# Editing a minibinder against an FABP family protein

The target is an FABP family protein from Actinomycetota.

Target sequence: MPDGHPLAALAATWRGAGEGEYPTIADFAYTEELVIAPVPDRPLAHWRSTTRDAATGEPRHAESGFLRATTHGLELVVAHGFGIVEAAAGSFDGGVLALRSRGLLRTASAKQVDEVERRYELDGETLRYAIAMAAVGVPLTHHLRAELRRA

Starting minibinder: DDEDEFSVAELREMLEEAAEFFEEELEYLERRLEAAEASGSSSSAEIASLRAWIRQDQAALEVVRALLRKLDQ

This is the structural model for those sequences.
């Protein structure tokens, strides 16, 4: 891993567990693997997440793309399973990666999602996050929370 | 004067960059899978992991390409 890479602090395979809730669905629990892997000599990192239902082990959600550093801050571009691409912008300061969606593109069959806000807090070997979502007529409301550890 | 949304042009560029990113990654992963299957020393878990990663990237690329076509309308 490059020592001078702008995303080096986030680089790891992160594994752990989370829980989800939203006004329109039943509560659920999941396990997650999130890989953040710097690309040598480029100001970007691979971003790949998979989650599985905590009780059954069945796949629940996946997202793939990249997190990149720009002169204006950080940008995340990820494709979600089932037809959504999220483009988000933000910063990584004081161990906190904060991202807000600036574009959400959906295929015709995809659920309506209007906004995503992500906050990841790095504390040594632990990465904790909370994700809020505005969707299907619900304003920006808490959706996911997890605690992951560097593997 | 802080813009809260990316423009359509910016989103198209980001989608094109994402497509290239997934295409390059898939080429790399498929070469790794071919080598792993040929070597005989790779574990079945390692091969299964490579296949799952390839499937995830293929699905992601399909979504990106569908959205690029939608923007052309």
């Amino acid at each position: 891993m490059p020592d001078g890479h702008p995303l080096a602090a986030l680089a790891a395979t992160w594994r752990g567990a989370g829980e989800g809730e939203y006004p329109t669905i039943a509560d659920f629990a999941y396990t997650e693997e999130l890989v953040i892997a710097p690309v040598p000599d480029r100001p970007l990192a691979h971003w790949r997440s998979t989650t599985r239902d905590a009780a059954t082990g069945e796949p629940r959600h996946a997202e793939s793309g990249f997190l990149r550093a720009t002169t204006h801050g950080l940008e995340l571009v990820v494709a979600h399973g089932f037809g959504i691409v999220e483009a988000a912008a933000g910063s990584f300061d004081g161990g906190v990666l904060a991202l807000r969606s600036r574009g959400l593109l959906r295929t015709a069959s995809a659920k309506q999602v209007d906004e995503v806000e992500r906050r990841y807090e790095l504390d040594g070997e632990t990465l904790r996050y909370a994700i809020a979502m505005a969707a299907v007529g619900v304003p920006l409301t808490h959706h996911l929370r997890a605690e992951l550890r560097r593997a | 004067d802080d813009e809260d949304e990316f423009s359509v042009a910016e989103l198209r560029e980001m989608l094109e960059e994402a497509a290239e990113f997934f295409e390059e990654e898939l080429e790399y992963l498929e070469r790794r899978l071919e080598a792993a299957e040929a070597s005989g020393s790779s574990s079945s878990a390692e091969i299964a992991s490579l296949r799952a990663w390839i499937r995830q990237d293929q699905a992601a690329l399909e979504v990106v390409r569908a959205l690029l076509r939608k923007l052309d309308q």

Every structure here is a computed model of the target with its binder, and every binding outcome is a prediction drawn from those models, not a measurement.

1. Problem: Binder residues E37, in helix 1, and R69, in helix 2, make no lasting contact with the target. What happens when E37R and R69E reverse both charges? Solution: The predicted effect is neutral, and the starting design remains the running best. Neither new side chain engages the target, which probably explains why their charges matter so little.

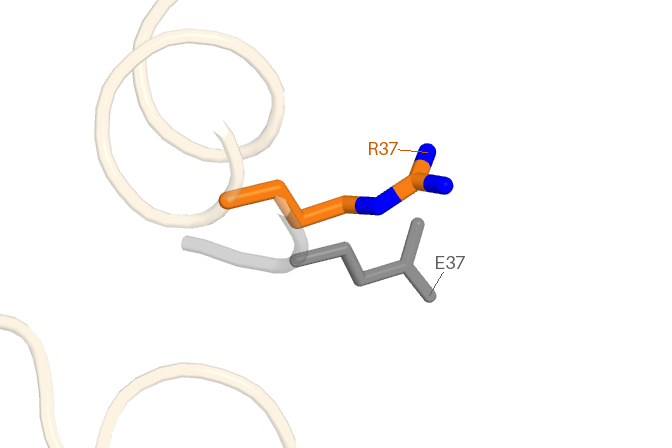
The E37R site, with no target residue near enough to draw; in the close-ups, old side chains are gray, new ones orange and target residues blue. Only one of the repeated predictions is pictured each time, with dashes for its possible hydrogen bonds; the text follows the consensus of the predictions, so the two can differ.

2. Problem: E5, in the binder's opening loop, rests against target R102. What does E5R do? Solution: The modelled interaction gets stronger, and this mutant becomes the running best. R5 only grazes target R102 and D114, so direct contacts explain little. One possibility is that removing a negative charge from this very acidic loop makes it a better neighbor for D114.

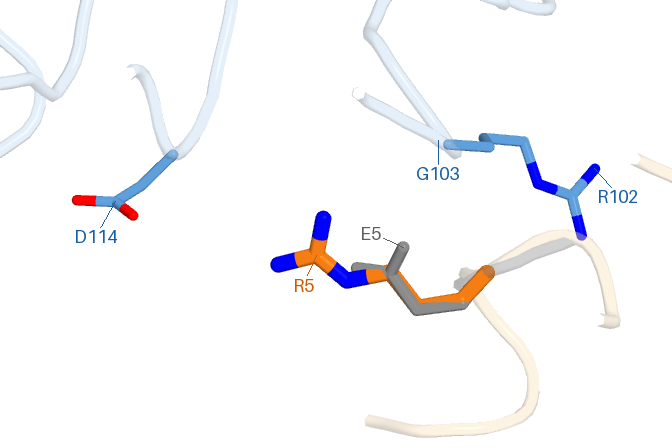
E5R beside target R102, G103 and D114.

3. Problem: Binder F22, in helix 1, lies on target S64 and G65, while V63, in helix 2, meets target G83. How do F22L and V63I fare together? Solution: The predicted effect is positive, and both edits are carried forward. L22 just brushes target S64, while I63 covers G81 as well as G83. Glycines leave backbone exposed, and the longer isoleucine may fill the space above them better, though neither edit can be credited alone.

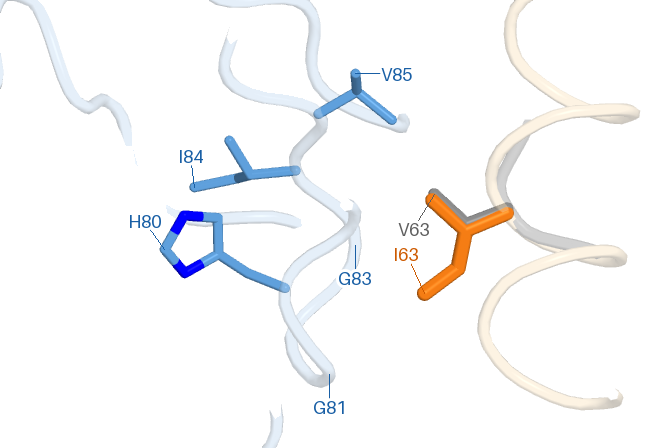
V63I with target H80, G81, G83, I84 and V85.

4. Problem: Binder F21, in helix 1, sits among target L44, H46, G65 and F66. In helix 2, L67 lies against target V85, L105, R106 and T107. What follows from F21W with L67E? Solution: The modelled interaction gets much weaker, so the running best stands. The mutant cannot be placed reliably on the target, leaving no new contacts to read. Tryptophan may be too bulky, glutamate may bury a charge against nonpolar side chains, or both.

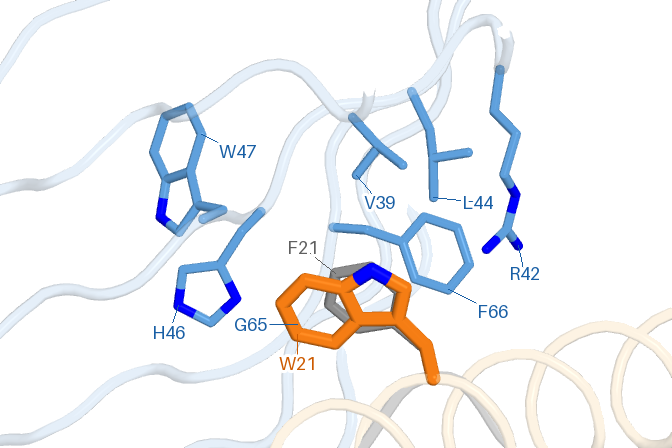
F21W laid onto the earlier design's pose, with target V39, R42, L44, H46, W47, G65 and F66.

5. Problem: Binder L11, in helix 1, touches target G103 and L105, and L71, in helix 2, also reaches L105. What is the effect of L11K and L71N? Solution: The predicted effect is strongly negative, and both edits are dropped. K11 still leans on target L105, but N71 has no stable partner. Binder F6 also loses its packing against target E75 and its backbone hydrogen bond with R102. Polar side chains probably cover L105 poorly, and the disturbance seems to spread to the binder's loop.

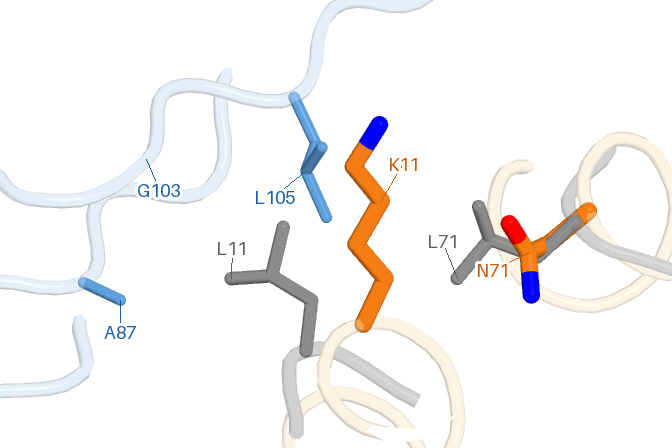
L11K and L71N near target A87, G103 and L105.

6. Problem: Binder L71 rests on target L105. Does L71I, which changes its shape but keeps it nonpolar, make a difference? Solution: The modelled interaction stays about the same, and the running best keeps leucine. I71 only skims L105, suggesting that close packing at this end of helix 2 is not essential.

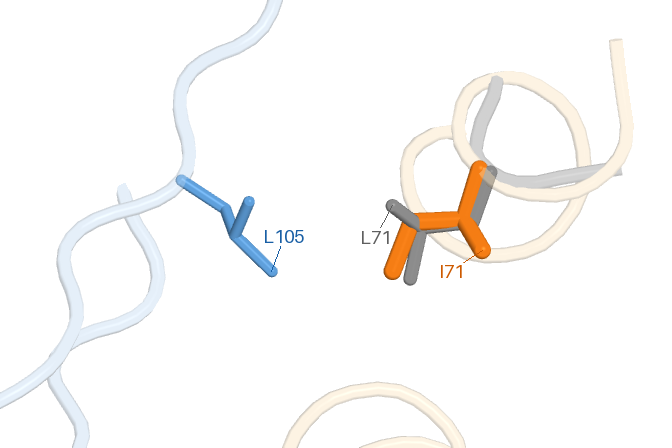
L71I next to target L105.

7. Problem: In binder helix 1, E17 forms a salt bridge with target R68 and lies against F66. What does E17Y bring? Solution: The prediction hardly moves, and the edit is not kept. Y17 hydrogen-bonds to target R42 and contacts L44 and F66, but the salt bridge is gone and binder L11 slips off target G103. The gains and losses plausibly cancel.

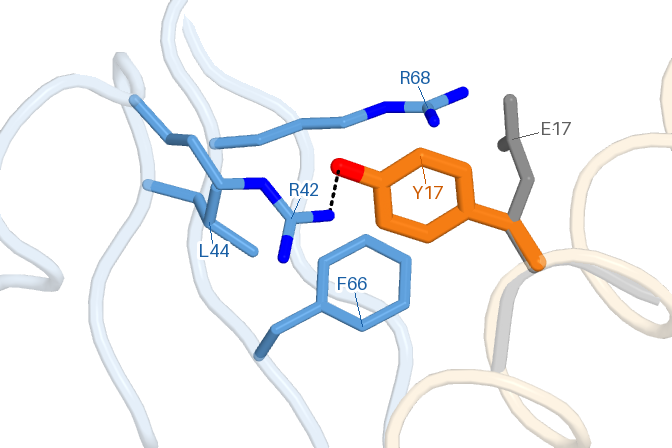
E17Y among target R42, L44, F66 and R68.

8. Problem: F6, in the binder's loop, contacts target E75, A87 and R102, and its backbone hydrogen-bonds to that of R102. How does F6I fare? Solution: The modelled interaction becomes far weaker, and F6 stays. I6 keeps the backbone bond and touches target R102 and G103, but no longer reaches E75 or A87. Binder M14 also loses target E75, while binder E10 gains a salt bridge to R102. A broad aromatic ring apparently covers this patch in a way that a short, branched side chain cannot.

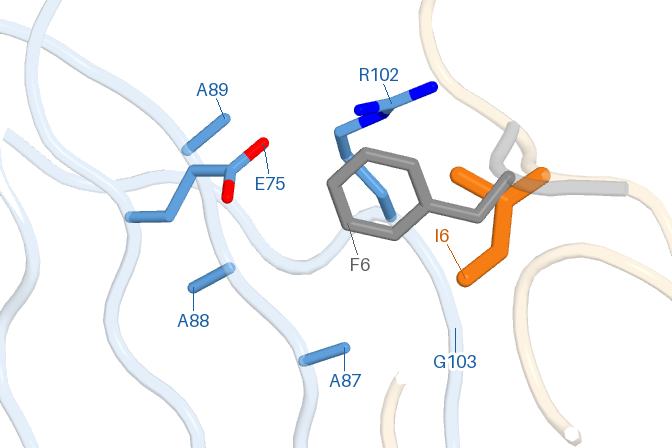
F6I with target E75, A87, A88, A89, R102 and G103.

9. Problem: Binder L15, in helix 1, sits on target V85 and L105, while F6 spans target E75, A87 and R102. What happens with F6V and L15Y? Solution: The predicted effect is negative by a wide margin, and neither edit is kept. No dependable binding position emerges. Valine probably shares isoleucine's shortcoming at position 6, and tyrosine may crowd position 15, but their effects cannot be separated.

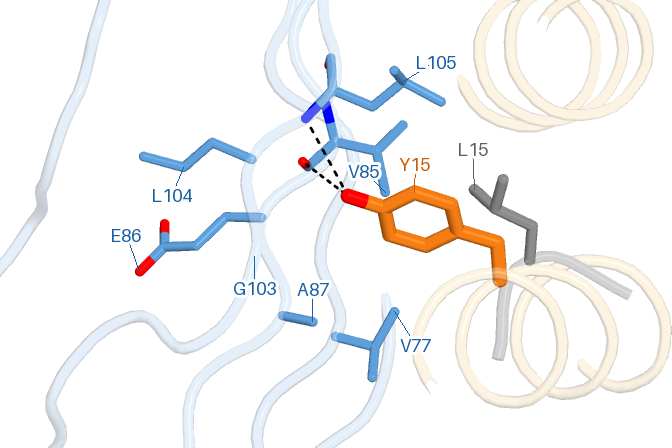
L15Y with nearby target residues, including V77, V85, A87 and L105.

10. Problem: Binder A18, in helix 1, scarcely reaches target F66 and V77, while L67 contacts target V85, L105, R106 and T107. What comes of A18L with L67V? Solution: The modelled interaction gets stronger, making this mutant the running best. L18 nestles against target G65, F66, V77 and V78, and V67 retains L105 and R106. Some packing disappears elsewhere: binder F6, M14 and E17 lose target E75, V77 and F66, respectively. Leucine filling a nonpolar gap left by alanine is a plausible explanation, although neither edit is tested alone.

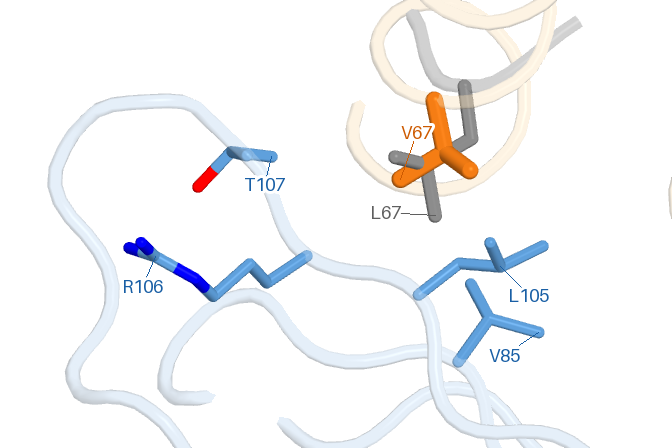
L67V beside target V85, L105, R106 and T107.

11. Problem: W53, in binder helix 2, lies against target R48. What does W53Y change? Solution: The predicted effect is negligible, and tryptophan stays. Y53 still meets R48 and adds a hydrogen bond to target E33. Binder D57 gains a salt bridge to target R48 and a hydrogen bond to S64, while binder E25 loses its hydrogen bond to target H46. Either ring seems to suit the arginine, and the new polar bonds may do little more than replace bonds to water.

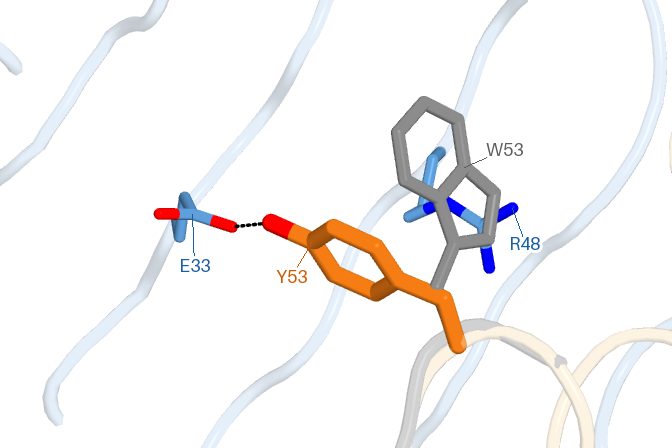
W53Y with target E33 and R48.

12. Problem: D4, in the binder's loop, makes a salt bridge with target R100 and hydrogen-bonds through its backbone to R102. What if D4G removes the side chain? Solution: The modelled interaction is essentially unchanged, as is the running best. G4 has only glancing contact with R102. The salt bridge seems to contribute little, perhaps because water competes for both charges.

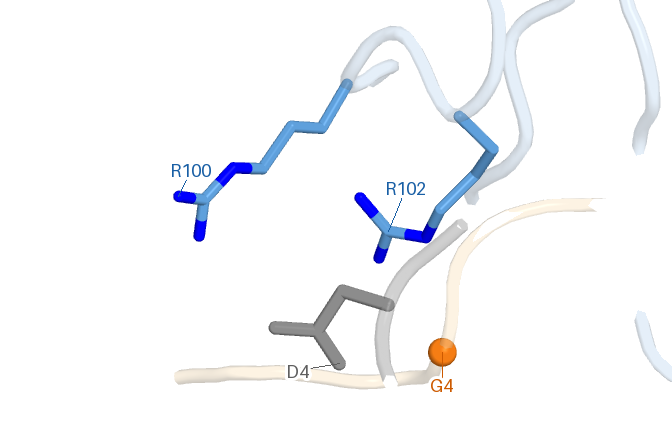
D4G near target R100 and R102.

13. Problem: Binder F6 now contacts target A87 and R102, with a backbone bond to the latter, and binder W53 rests on target R48. How do F6Y and W53Y work together? Solution: The predicted effect is neutral, so neither is adopted. Y6 preserves those contacts and hydrogen-bonds to target E75, while Y53 again engages target E33 and R48. Binder E25 and D57 form salt bridges to R48, and D57 bonds to target S64. Tolerance of tyrosine supports the idea that the ring is what counts at position 6.

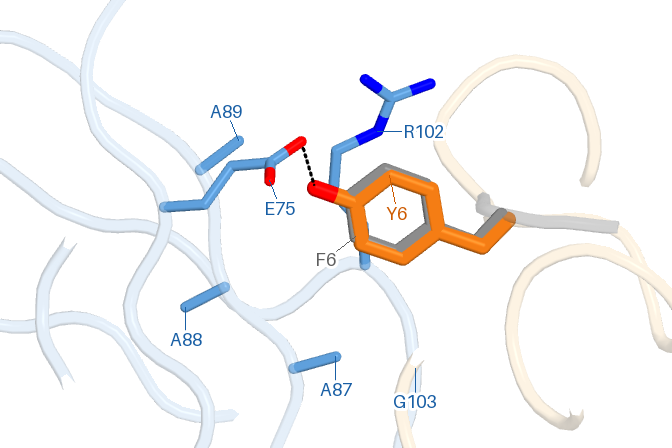
F6Y among target E75, A87, A88, A89, R102 and G103.

14. Problem: Binder D4 engages target R100 and R102, and binder W53 meets target R48. What does combining D4G and W53Y do? Solution: The modelled interaction holds level, and the running best is retained. G4 keeps the backbone bond to R102 but has no salt bridge. Y53 again meets target E33 and R48, and binder E25 and D57 gain the same bonds as in the previous mutant. Two edits that are neutral separately appear to offer nothing extra together.

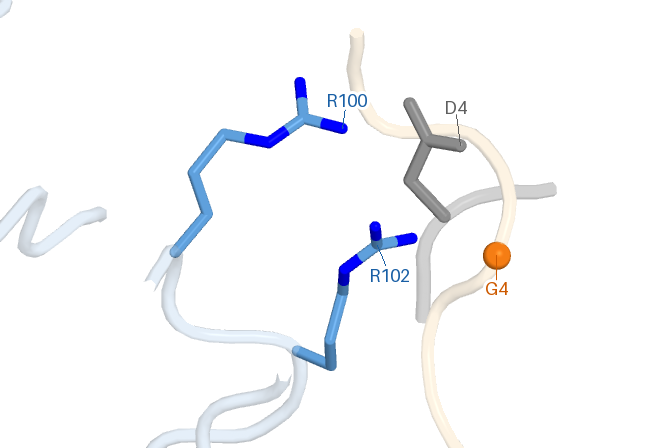
D4G in the double mutant, with target R100 and R102.

15. Problem: Binder E17 pairs with target R68. Does shortening it through E17D matter? Solution: There is little predicted effect, and E17 remains. D17 maintains the salt bridge and also touches target F66. The long, flexible arginine can probably adjust to either acid.

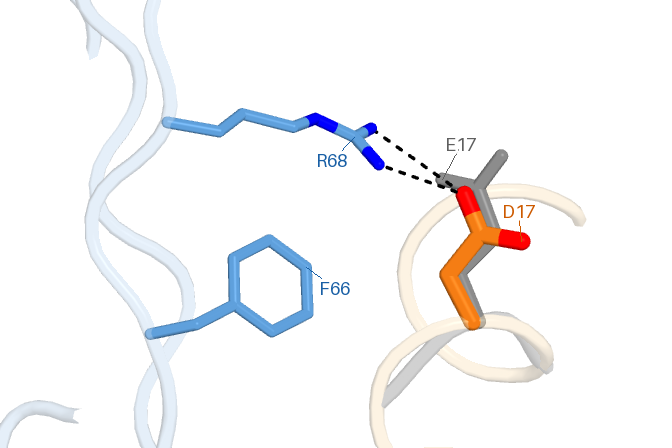
E17D beside target F66 and R68.

16. Problem: M14, in binder helix 1, rests against target A87. What does M14L do? Solution: The modelled interaction is about as strong as before, and the edit is set aside. L14 makes only light contact with target R68, E75, V77 and A87. This position seems to accept either nonpolar side chain without demanding a close fit.

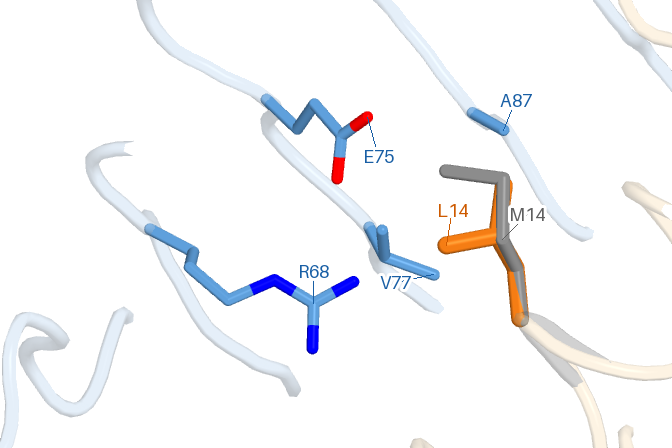
M14L with target R68, E75, V77 and A87.

17. Problem: Binder A66, in helix 2, just reaches target T107, while D4 bonds to target R100 and R102. How does D4G with A66E fare? Solution: The prediction shows no real change, so neither edit goes forward. E66 lies against T107 and hydrogen-bonds to the backbone of target A108, and G4 retains the backbone bond to R102. Since D4G alone is neutral, the new contacts with this target loop probably add little.

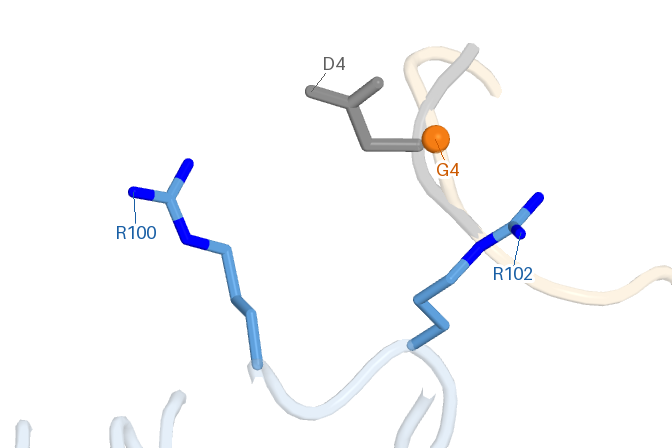
D4G, from the mutant that also carries A66E, near target R100 and R102.

18. Problem: Binder R5 now hydrogen-bonds to the backbone of target D114, and binder L15 covers target V85 and L105. What results from R5H and L15I? Solution: The predicted effect is about neutral, leaving the running best in place. H5 only grazes target R102, while I15 keeps both nonpolar partners. Isoleucine appears to stand in well for leucine, and the earlier gain at position 5 may owe more to losing glutamate than to adding arginine.

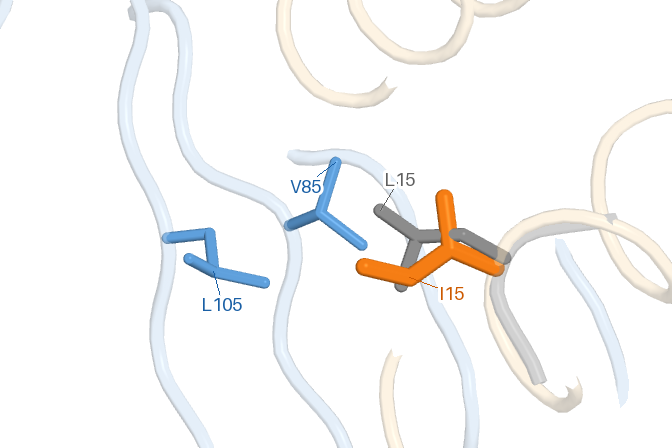
L15I against target V85 and L105.

19. Problem: Binder L15 contacts target V85 and L105, and A60, in helix 2, lightly touches target S64 and A79. What do L15K and A60S do? Solution: The modelled interaction gets much weaker, and the mutant is discarded. K15 still lies on V85 and L105, and S60 hydrogen-bonds to S64, but binder L11 loses its contact with L105. Burying a charge on this nonpolar patch is the likely cost, though a contribution from A60S cannot be excluded.

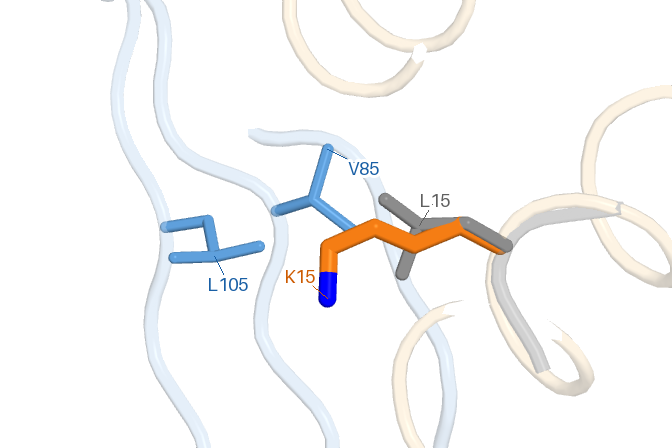
L15K against target V85 and L105.

The overall best is mutant 10, which carries E5R, A18L, F22L, V63I and L67V. Its modelled interaction is much stronger than that of the starting design, and its interface is predicted with confidence.

Final sequence: DDEDRFSVAELREMLEELAEFLEEELEYLERRLEAAEASGSSSSAEIASLRAWIRQDQAALEIVRAVLRKLDQ

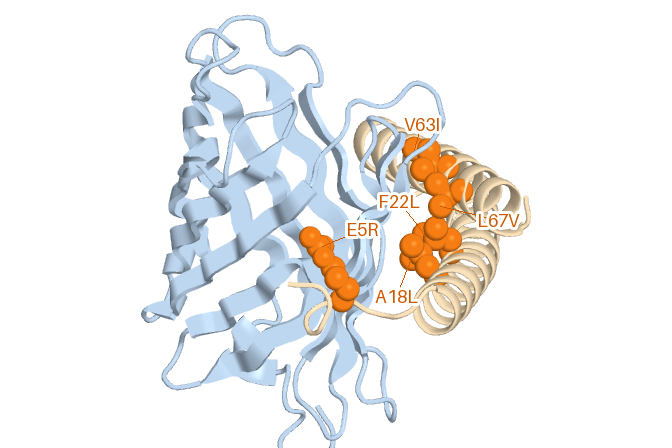
The whole final complex, with the target pale blue, the binder pale orange and side chains that differ from the start as orange spheres.

What does this target want from a binder? The predictions favor nonpolar side chains spread across its strands. Binder L11, L15, V67 and L71 surround target L105, with L15 also covering V85. Binder L18 and F21 occupy the area around target G65 and F66, and I63 lies over target G81 and G83. The larger residues at 18 and 63 each arrive alongside a smaller one elsewhere, so the support is for those pairs of edits. In the binder's loop, the models favor an aromatic ring at position 6, either phenylalanine or tyrosine, and arginine over glutamate at position 5.

Polar contacts complete the modelled interface. Binder Q56 hydrogen-bonds to target S49, T50, E63 and S64, binder E25 to target H46, and binder K70 to the backbone of target R106, although none of these binder positions is varied. Positions 4, 14 and 17 tolerate the alternatives tried, and position 53 accepts tryptophan or tyrosine against target R48.

The predictions argue against a small, branched side chain at position 6. They also disfavor charges facing the target's V85 and L105 patch: every mutant with one at binder position 11, 15 or 67 is predicted to bind far more weakly, though each carries a second edit. Extra hydrogen bonds and salt bridges bring little predicted gain here, so the models favor securing the nonpolar fit first.